User: The target is the cation tolerance protein CutA from Chlamydiota: MARIIQVQWTCATLEEAKQIAQLLLAQRLVACVNIIPKIESHFLWEGEYCREEEVKVLLKTTLDKYELLREIIEERSSYALPEITYLLVDGGNSAYLKWVEESVHQVLD
The starting binder is a nanobody: QVQLQESGGGLVQPGGSLRLSCAASGTIVRSSILGWYRQAPGKERELVASITKRGNLYYAESVEGRFTISRDNVKNTLYLQMNSLKPEDTAMYYCRDFIRESWGQGTQVTVSS

A model of the two together, with the target as the first chain:
Amino acid sequence: MARIIQVQWTCATLEEAKQIAQLLLAQRLVACVNIIPKIESHFLWEGEYCREEEVKVLLKTTLDKYELLREIIEERSSYALPEITYLLVDGGNSAYLKWVEESVHQVLD
Amino acid sequence: QVQLQESGGGLVQPGGSLRLSCAASGTIVRSSILGWYRQAPGKERELVASITKRGNLYYAESVEGRFTISRDNVKNTLYLQMNSLKPEDTAMYYCRDFIRESWGQGTQVTVSS
Repeated sequence: MARIIQVQWTCATLEEAKQIAQLLLAQRLVACVNIIPKIESHFLWEGEYCREEEVKVLLKTTLDKYELLREIIEERSSYALPEITYLLVDGGNSAYLKWVEESVHQVLD
Repeated sequence: QVQLQESGGGLVQPGGSLRLSCAASGTIVRSSILGWYRQAPGKERELVASITKRGNLYYAESVEGRFTISRDNVKNTLYLQMNSLKPEDTAMYYCRDFIRESWGQGTQVTVSS
């Protein structure tokens, strides 16, 4: 079984999240996209406390697709440095994990 | 505005080789994220290989070690070198620009004895 990952992507707007999600799904680069339409991000930047409303996007795919999808997101993102990180999915229900793999490695008999 | 034109397909024996070309206009191959898809009769299009702006490569497991994607920035052309061809490689091959969402018209590859 290919290594399943959850990609964590933070972007500026819901519209951006939807457009890029559709681009990735249409090209079979991800199996599923979950959009959390409103998060608050808190951080320090150059000594200043910053608070921004953002969108969090969770993408289910396989590790072999990560570099391609990352560069696509970076090219389309409104941010110069978007968060595009991933977590390995070390376990889960096997039918779901198989569905993720088959969705991005489409083979029809 | 982006136009992609594939060429180099044909009929070839098992074990043979072909090199596909994708001539691009309206975009710069060096600064694009490009790939090759294929579609066999009755099947969905399948990503075969891609190359990103930074040069990161992807190959489908079924072709890894046999196919090589590359680009010629002077000619503004993407290539797919296909070696050790098998009957299951028979398909229409399409060039894809992942960002501008454009396809070429395709070039047929047929592998049969």
Where do they meet?

Model: Mainly on the target's helices, around L23, Q27 and the stretch from D64 to R76, where acidic side chains flank hydrophobic L68 and I72. Numbering is sequential, without an antibody scheme. Every structure and binding change here is a computed prediction, not an observation.

User: Suppose the binder carries F98Q/E101V. Does it bind more poorly?

Model: Yes, far more poorly, by prediction. F98 in CDR3 normally covers the target's Q27, L29, L68 and I72, while E101 touches L23. This design finds no reliable placement, perhaps because polar glutamine suits that greasy patch badly, though either swap could be responsible.

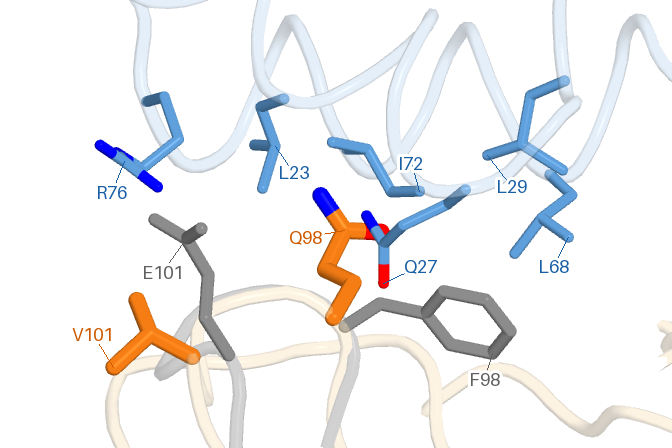
F98Q/E101V overlaid on the earlier pose near target L23, L68 and I72, with old side chains gray, new ones orange and target residues blue. The close-ups each come from a single predicted structure, whose polar contacts are dashed; the description keeps to bonds found in a majority of the models.

User: How does K53H rank against the starting design?

Model: Far below it in predicted binding. The CDR2 lysine forms a salt bridge with target E75, which shorter, mostly neutral histidine probably cannot replace. Its docking is uncertain.

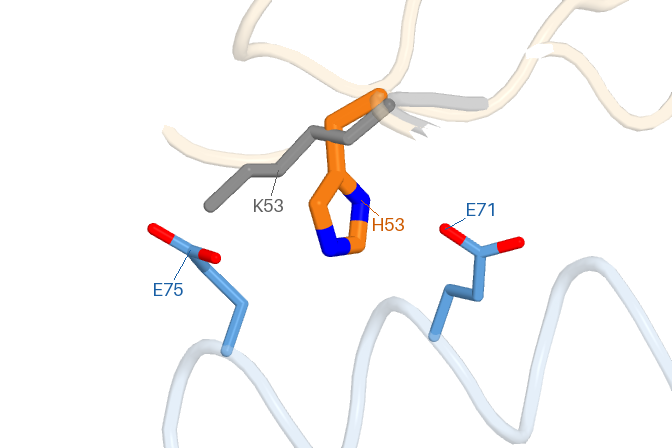
K53H overlaid on the earlier pose, beside target E71 and E75.

User: Does S31D do anything to binding?

Model: Yes, it is predicted to strengthen it, making this the best design so far. Neither residue at this CDR1 position touches the target steadily, so contacts don't explain the gain.

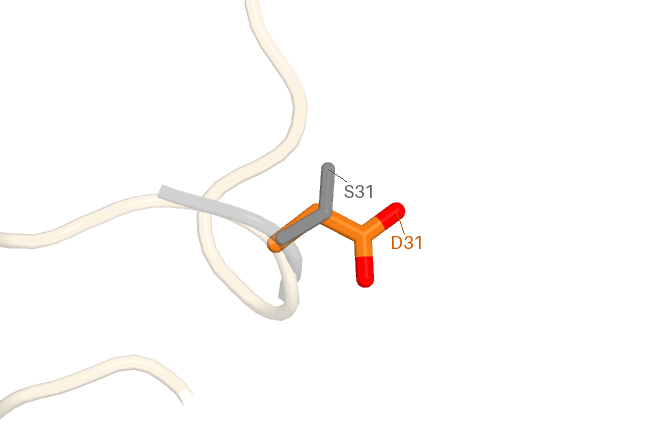
S31D, with no target residue close enough to draw.

User: Suppose R54I/F98Y is added. Is that a poorer binder?

Model: Yes, a much poorer one in the model. In CDR2, isoleucine still touches target E71 but loses arginine's backbone hydrogen bond to it and the salt bridge to E74. Tyrosine loses the contact with target L29 and a backbone hydrogen bond to Q27. Both may contribute.

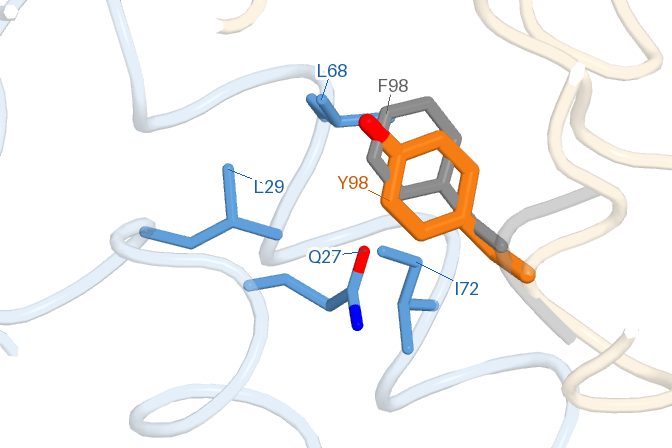
F98Y among target Q27, L29, L68 and I72.

User: Where does I33F/Y58A/I99V rank?

Model: Far below the best design so far, as computed. Binder I33 normally rests on target E71 and I72, Y58 on D64 and K65, and I99 on I72 and E75. With all three resized, no dependable pose emerges, and blame can't be assigned.

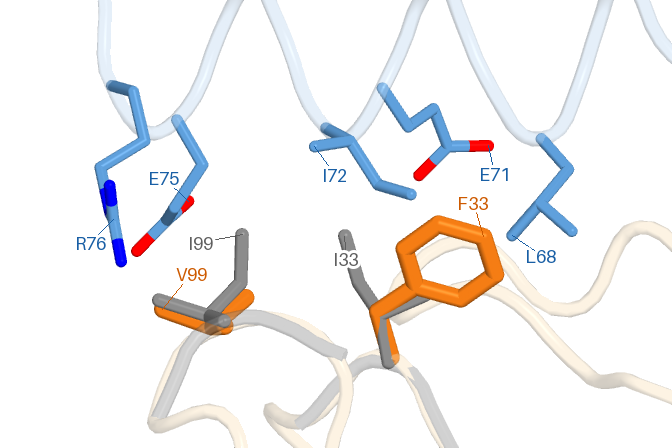
I33F and I99V overlaid on the earlier pose, near target E71, I72 and E75.

User: Does K53H/I99K/E101Y affect binding?

Model: Yes, it sharply weakens predicted binding. The swaps remove the side chains bridging to target E75 and R76, and put a charge where I99 meets target I72. The pose is unresolved, as with K53H alone, so little can be said about the other swaps.

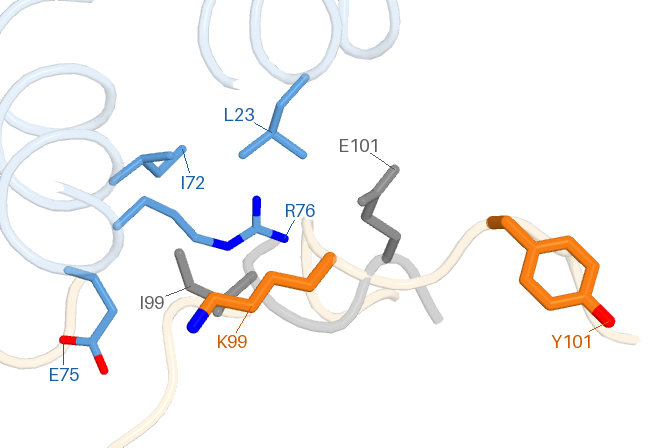
I99K and E101Y overlaid on the earlier pose, near target L23, I72 and R76.

User: Would T52I make a poorer binder?

Model: Yes, a far poorer one is expected. Isoleucine still lies against target L68 and E71, but lacks the hydroxyl that hydrogen-bonds to E71. Neighboring CDR2 residues lose contacts too, suggesting the extra bulk disturbs the loop.

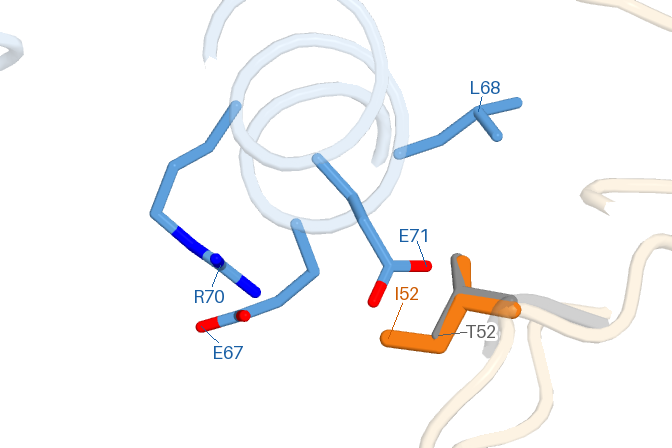
T52I beside target L68 and E71.

User: How does R96F/I99V compare with the best design so far?

Model: It ranks higher in predicted binding, so both CDR3 swaps join S31D. Phenylalanine keeps arginine's packing on target Q27 without its hydrogen bond, while framework Y37 gains one to Q27. Valine gives up target I72 but retains E75 and the backbone hydrogen bond to R76. Neither swap can be credited alone.

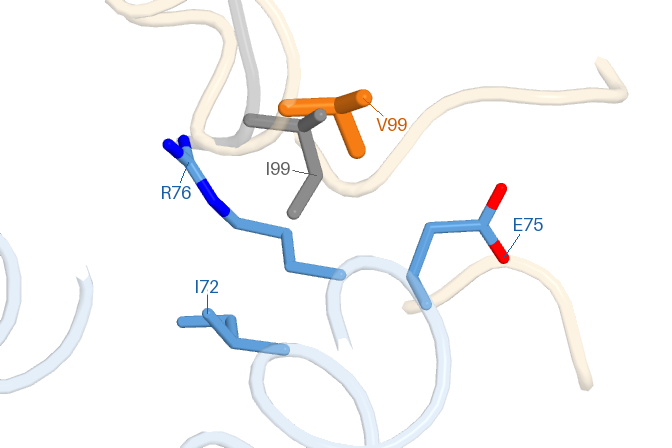
I99V near target I72, E75 and R76.

User: Does T52H change anything?

Model: Yes, modelled binding is much weaker. Histidine still hydrogen-bonds to target E71, but leaves L68, and binder R54 loses its hold on E71. A hydrogen bond alone is apparently insufficient here.

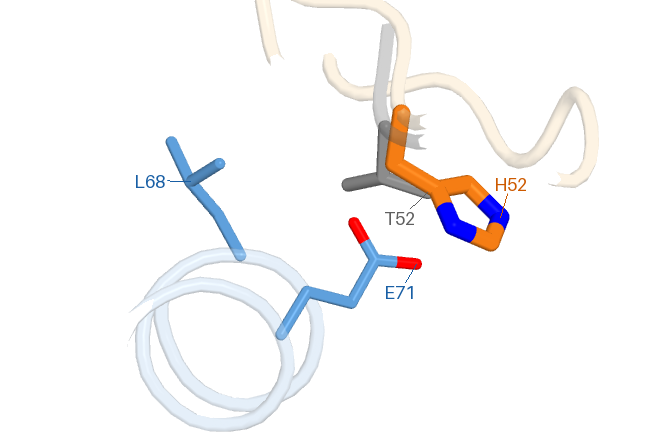
T52H beside target L68 and E71.

User: Suppose it is T52Y instead. Is the binder poorer?

Model: Yes, far poorer by prediction, with no trustworthy pose. Threonine's fit against target L68 and E71 seems to leave little room, since isoleucine, histidine and tyrosine are all larger.

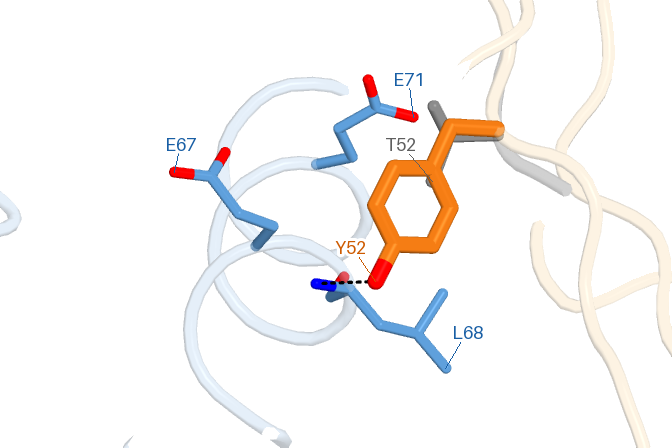
T52Y near target E67, L68 and E71.

User: How should Y58D be ranked?

Model: Below the best design so far in computed binding. The CDR2 tyrosine lies across target D64 and K65, whereas aspartate only grazes D64. Losing the ring's broad surface is a likely cause.

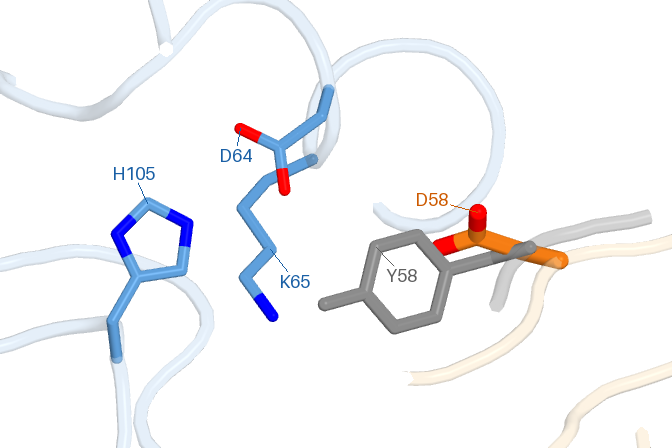
Y58D near target D64 and K65.

User: Does K53H/F96L/F98Y matter for binding?

Model: Yes, it is expected to weaken it. Leucine and tyrosine keep their predecessors' packing partners, but histidine loses the salt bridge to target E75, and binder Y37 loses a hydrogen bond to Q27. K53H is a plausible culprit, though it isn't isolated here.

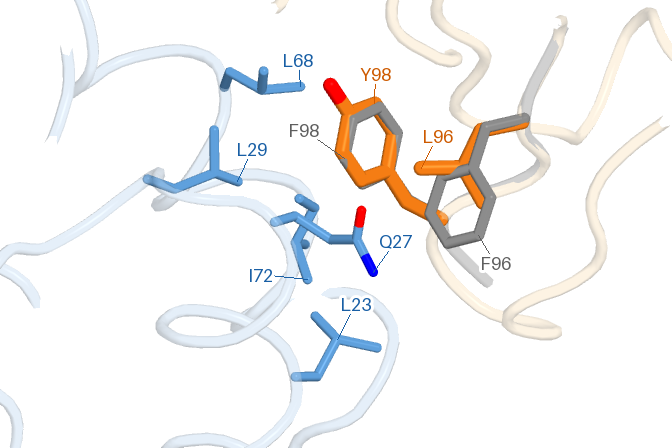
F96L and F98Y near target Q27, L29, L68 and I72.

User: With D31I/K53R/R54I, is binding poorer?

Model: Yes, much poorer in the prediction. Binder position 31 still makes no steady contact, and R53 preserves the bridge to target E75. I54 again forfeits the polar bonds to target E71 and E74, which may matter, although the swap that helped at 31 is also gone.

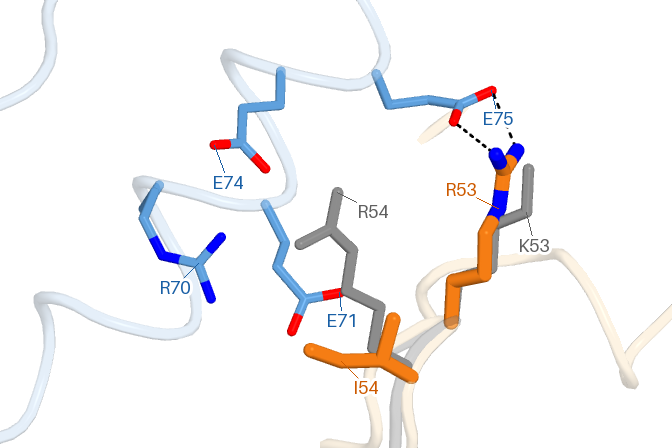
K53R and R54I near target E71, E74 and E75.

User: Where does I33L/F98M stand?

Model: Far below the best design so far in predicted binding, and without a credible placement. Both swaps stay hydrophobic but reshape side chains that meet target I72, so shape may count as much as greasiness.

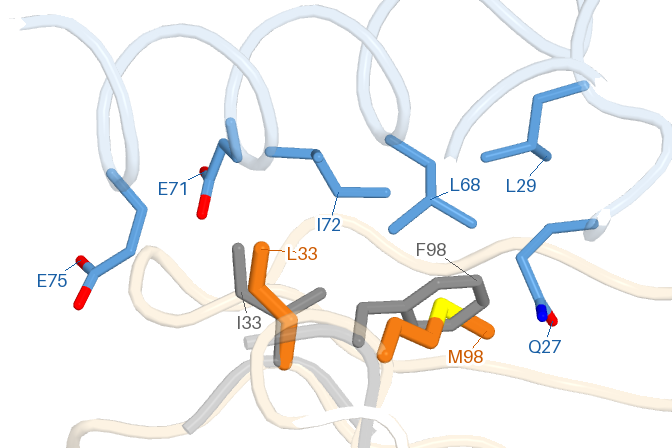
I33L and F98M near target L29, L68, E71 and I72.

User: Does S50I have any effect?

Model: Yes, computed binding weakens. Like serine, isoleucine touches target L68 from CDR2, but the binder shifts, gaining contacts with target H105 and V107 while losing Y37's hydrogen bond to the Q27 backbone. The added bulk probably displaces it.

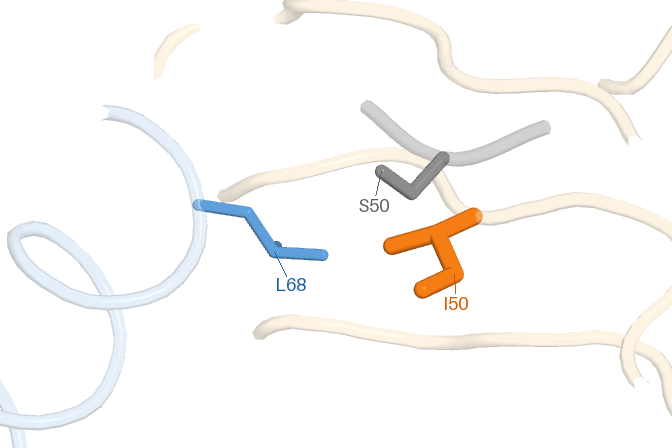
S50I beside target L68.

User: Suppose Y58K is present. Is that a poorer binder?

Model: Yes, predicted to be far poorer. Lysine only brushes target D64 and E67 despite their opposite charge, and binder T52 slips off L68. As with aspartate, charge seems no substitute for the ring.

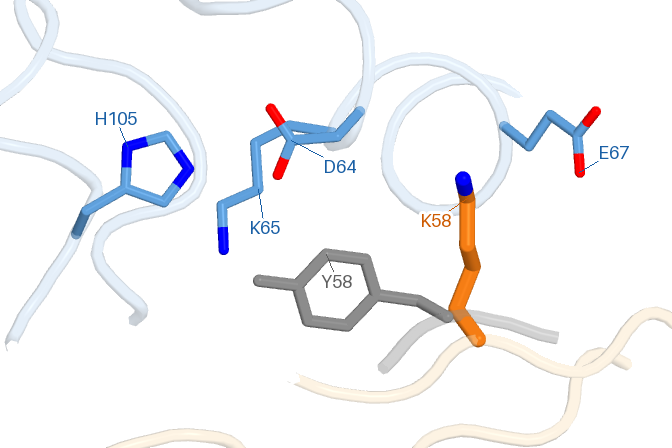
Y58K near target D64, K65 and E67.

User: How does I28T/R54S/N56S rank?

Model: Above the best design so far in predicted binding, so all three are kept. Binder position 28 has no steady contact either way, and S56 loses asparagine's hydrogen bond to target E71. S54 gives up the E74 salt bridge, but hydrogen-bonds to E71 through both backbone and side chain, and removes a positive charge near target R70. That could explain why serine fares better than isoleucine, though neither appears alone.

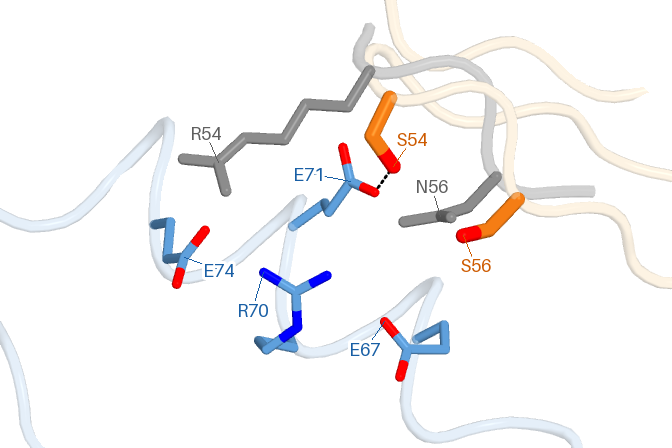
R54S and N56S near target E67, R70, E71 and E74.

User: Which design is best overall, and what does this target want?

Model: The one combining I28T/S31D/R54S/N56S/R96F/I99V, predicted to bind far better than the start, with a confidently modelled interface: QVQLQESGGGLVQPGGSLRLSCAASGTTVRDSILGWYRQAPGKERELVASITKSGSLYYAESVEGRFTISRDNVKNTLYLQMNSLKPEDTAMYYCFDFVRESWGQGTQVTVSS

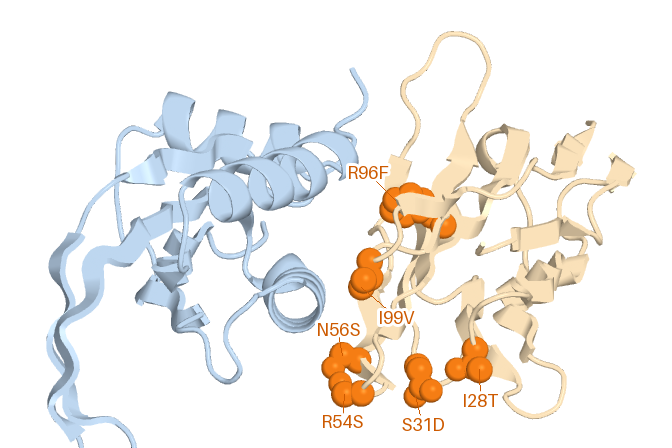
The final complex, with the target pale blue, the binder pale orange and side chains that differ from the start as orange spheres.

The predictions favor a close hydrophobic fit over the target's L29, L68 and I72, supplied by binder F98 and I33, though those positions change only alongside others. Binder Y37 and F96 meet target Q27, while V99 and E101 hold R76.

Along the target's acidic helix, they favor small side chains at binder 50 and 52, hydrogen bonds to E71 from T52 and S54, a positive charge at 53 for E75, and tyrosine at 58 across D64 and K65. Aspartate at 31 helps without a clear structural reason. They disfavor bulk at 50 or 52, histidine at 53, charge in place of Y58 and, less certainly, isoleucine at 54.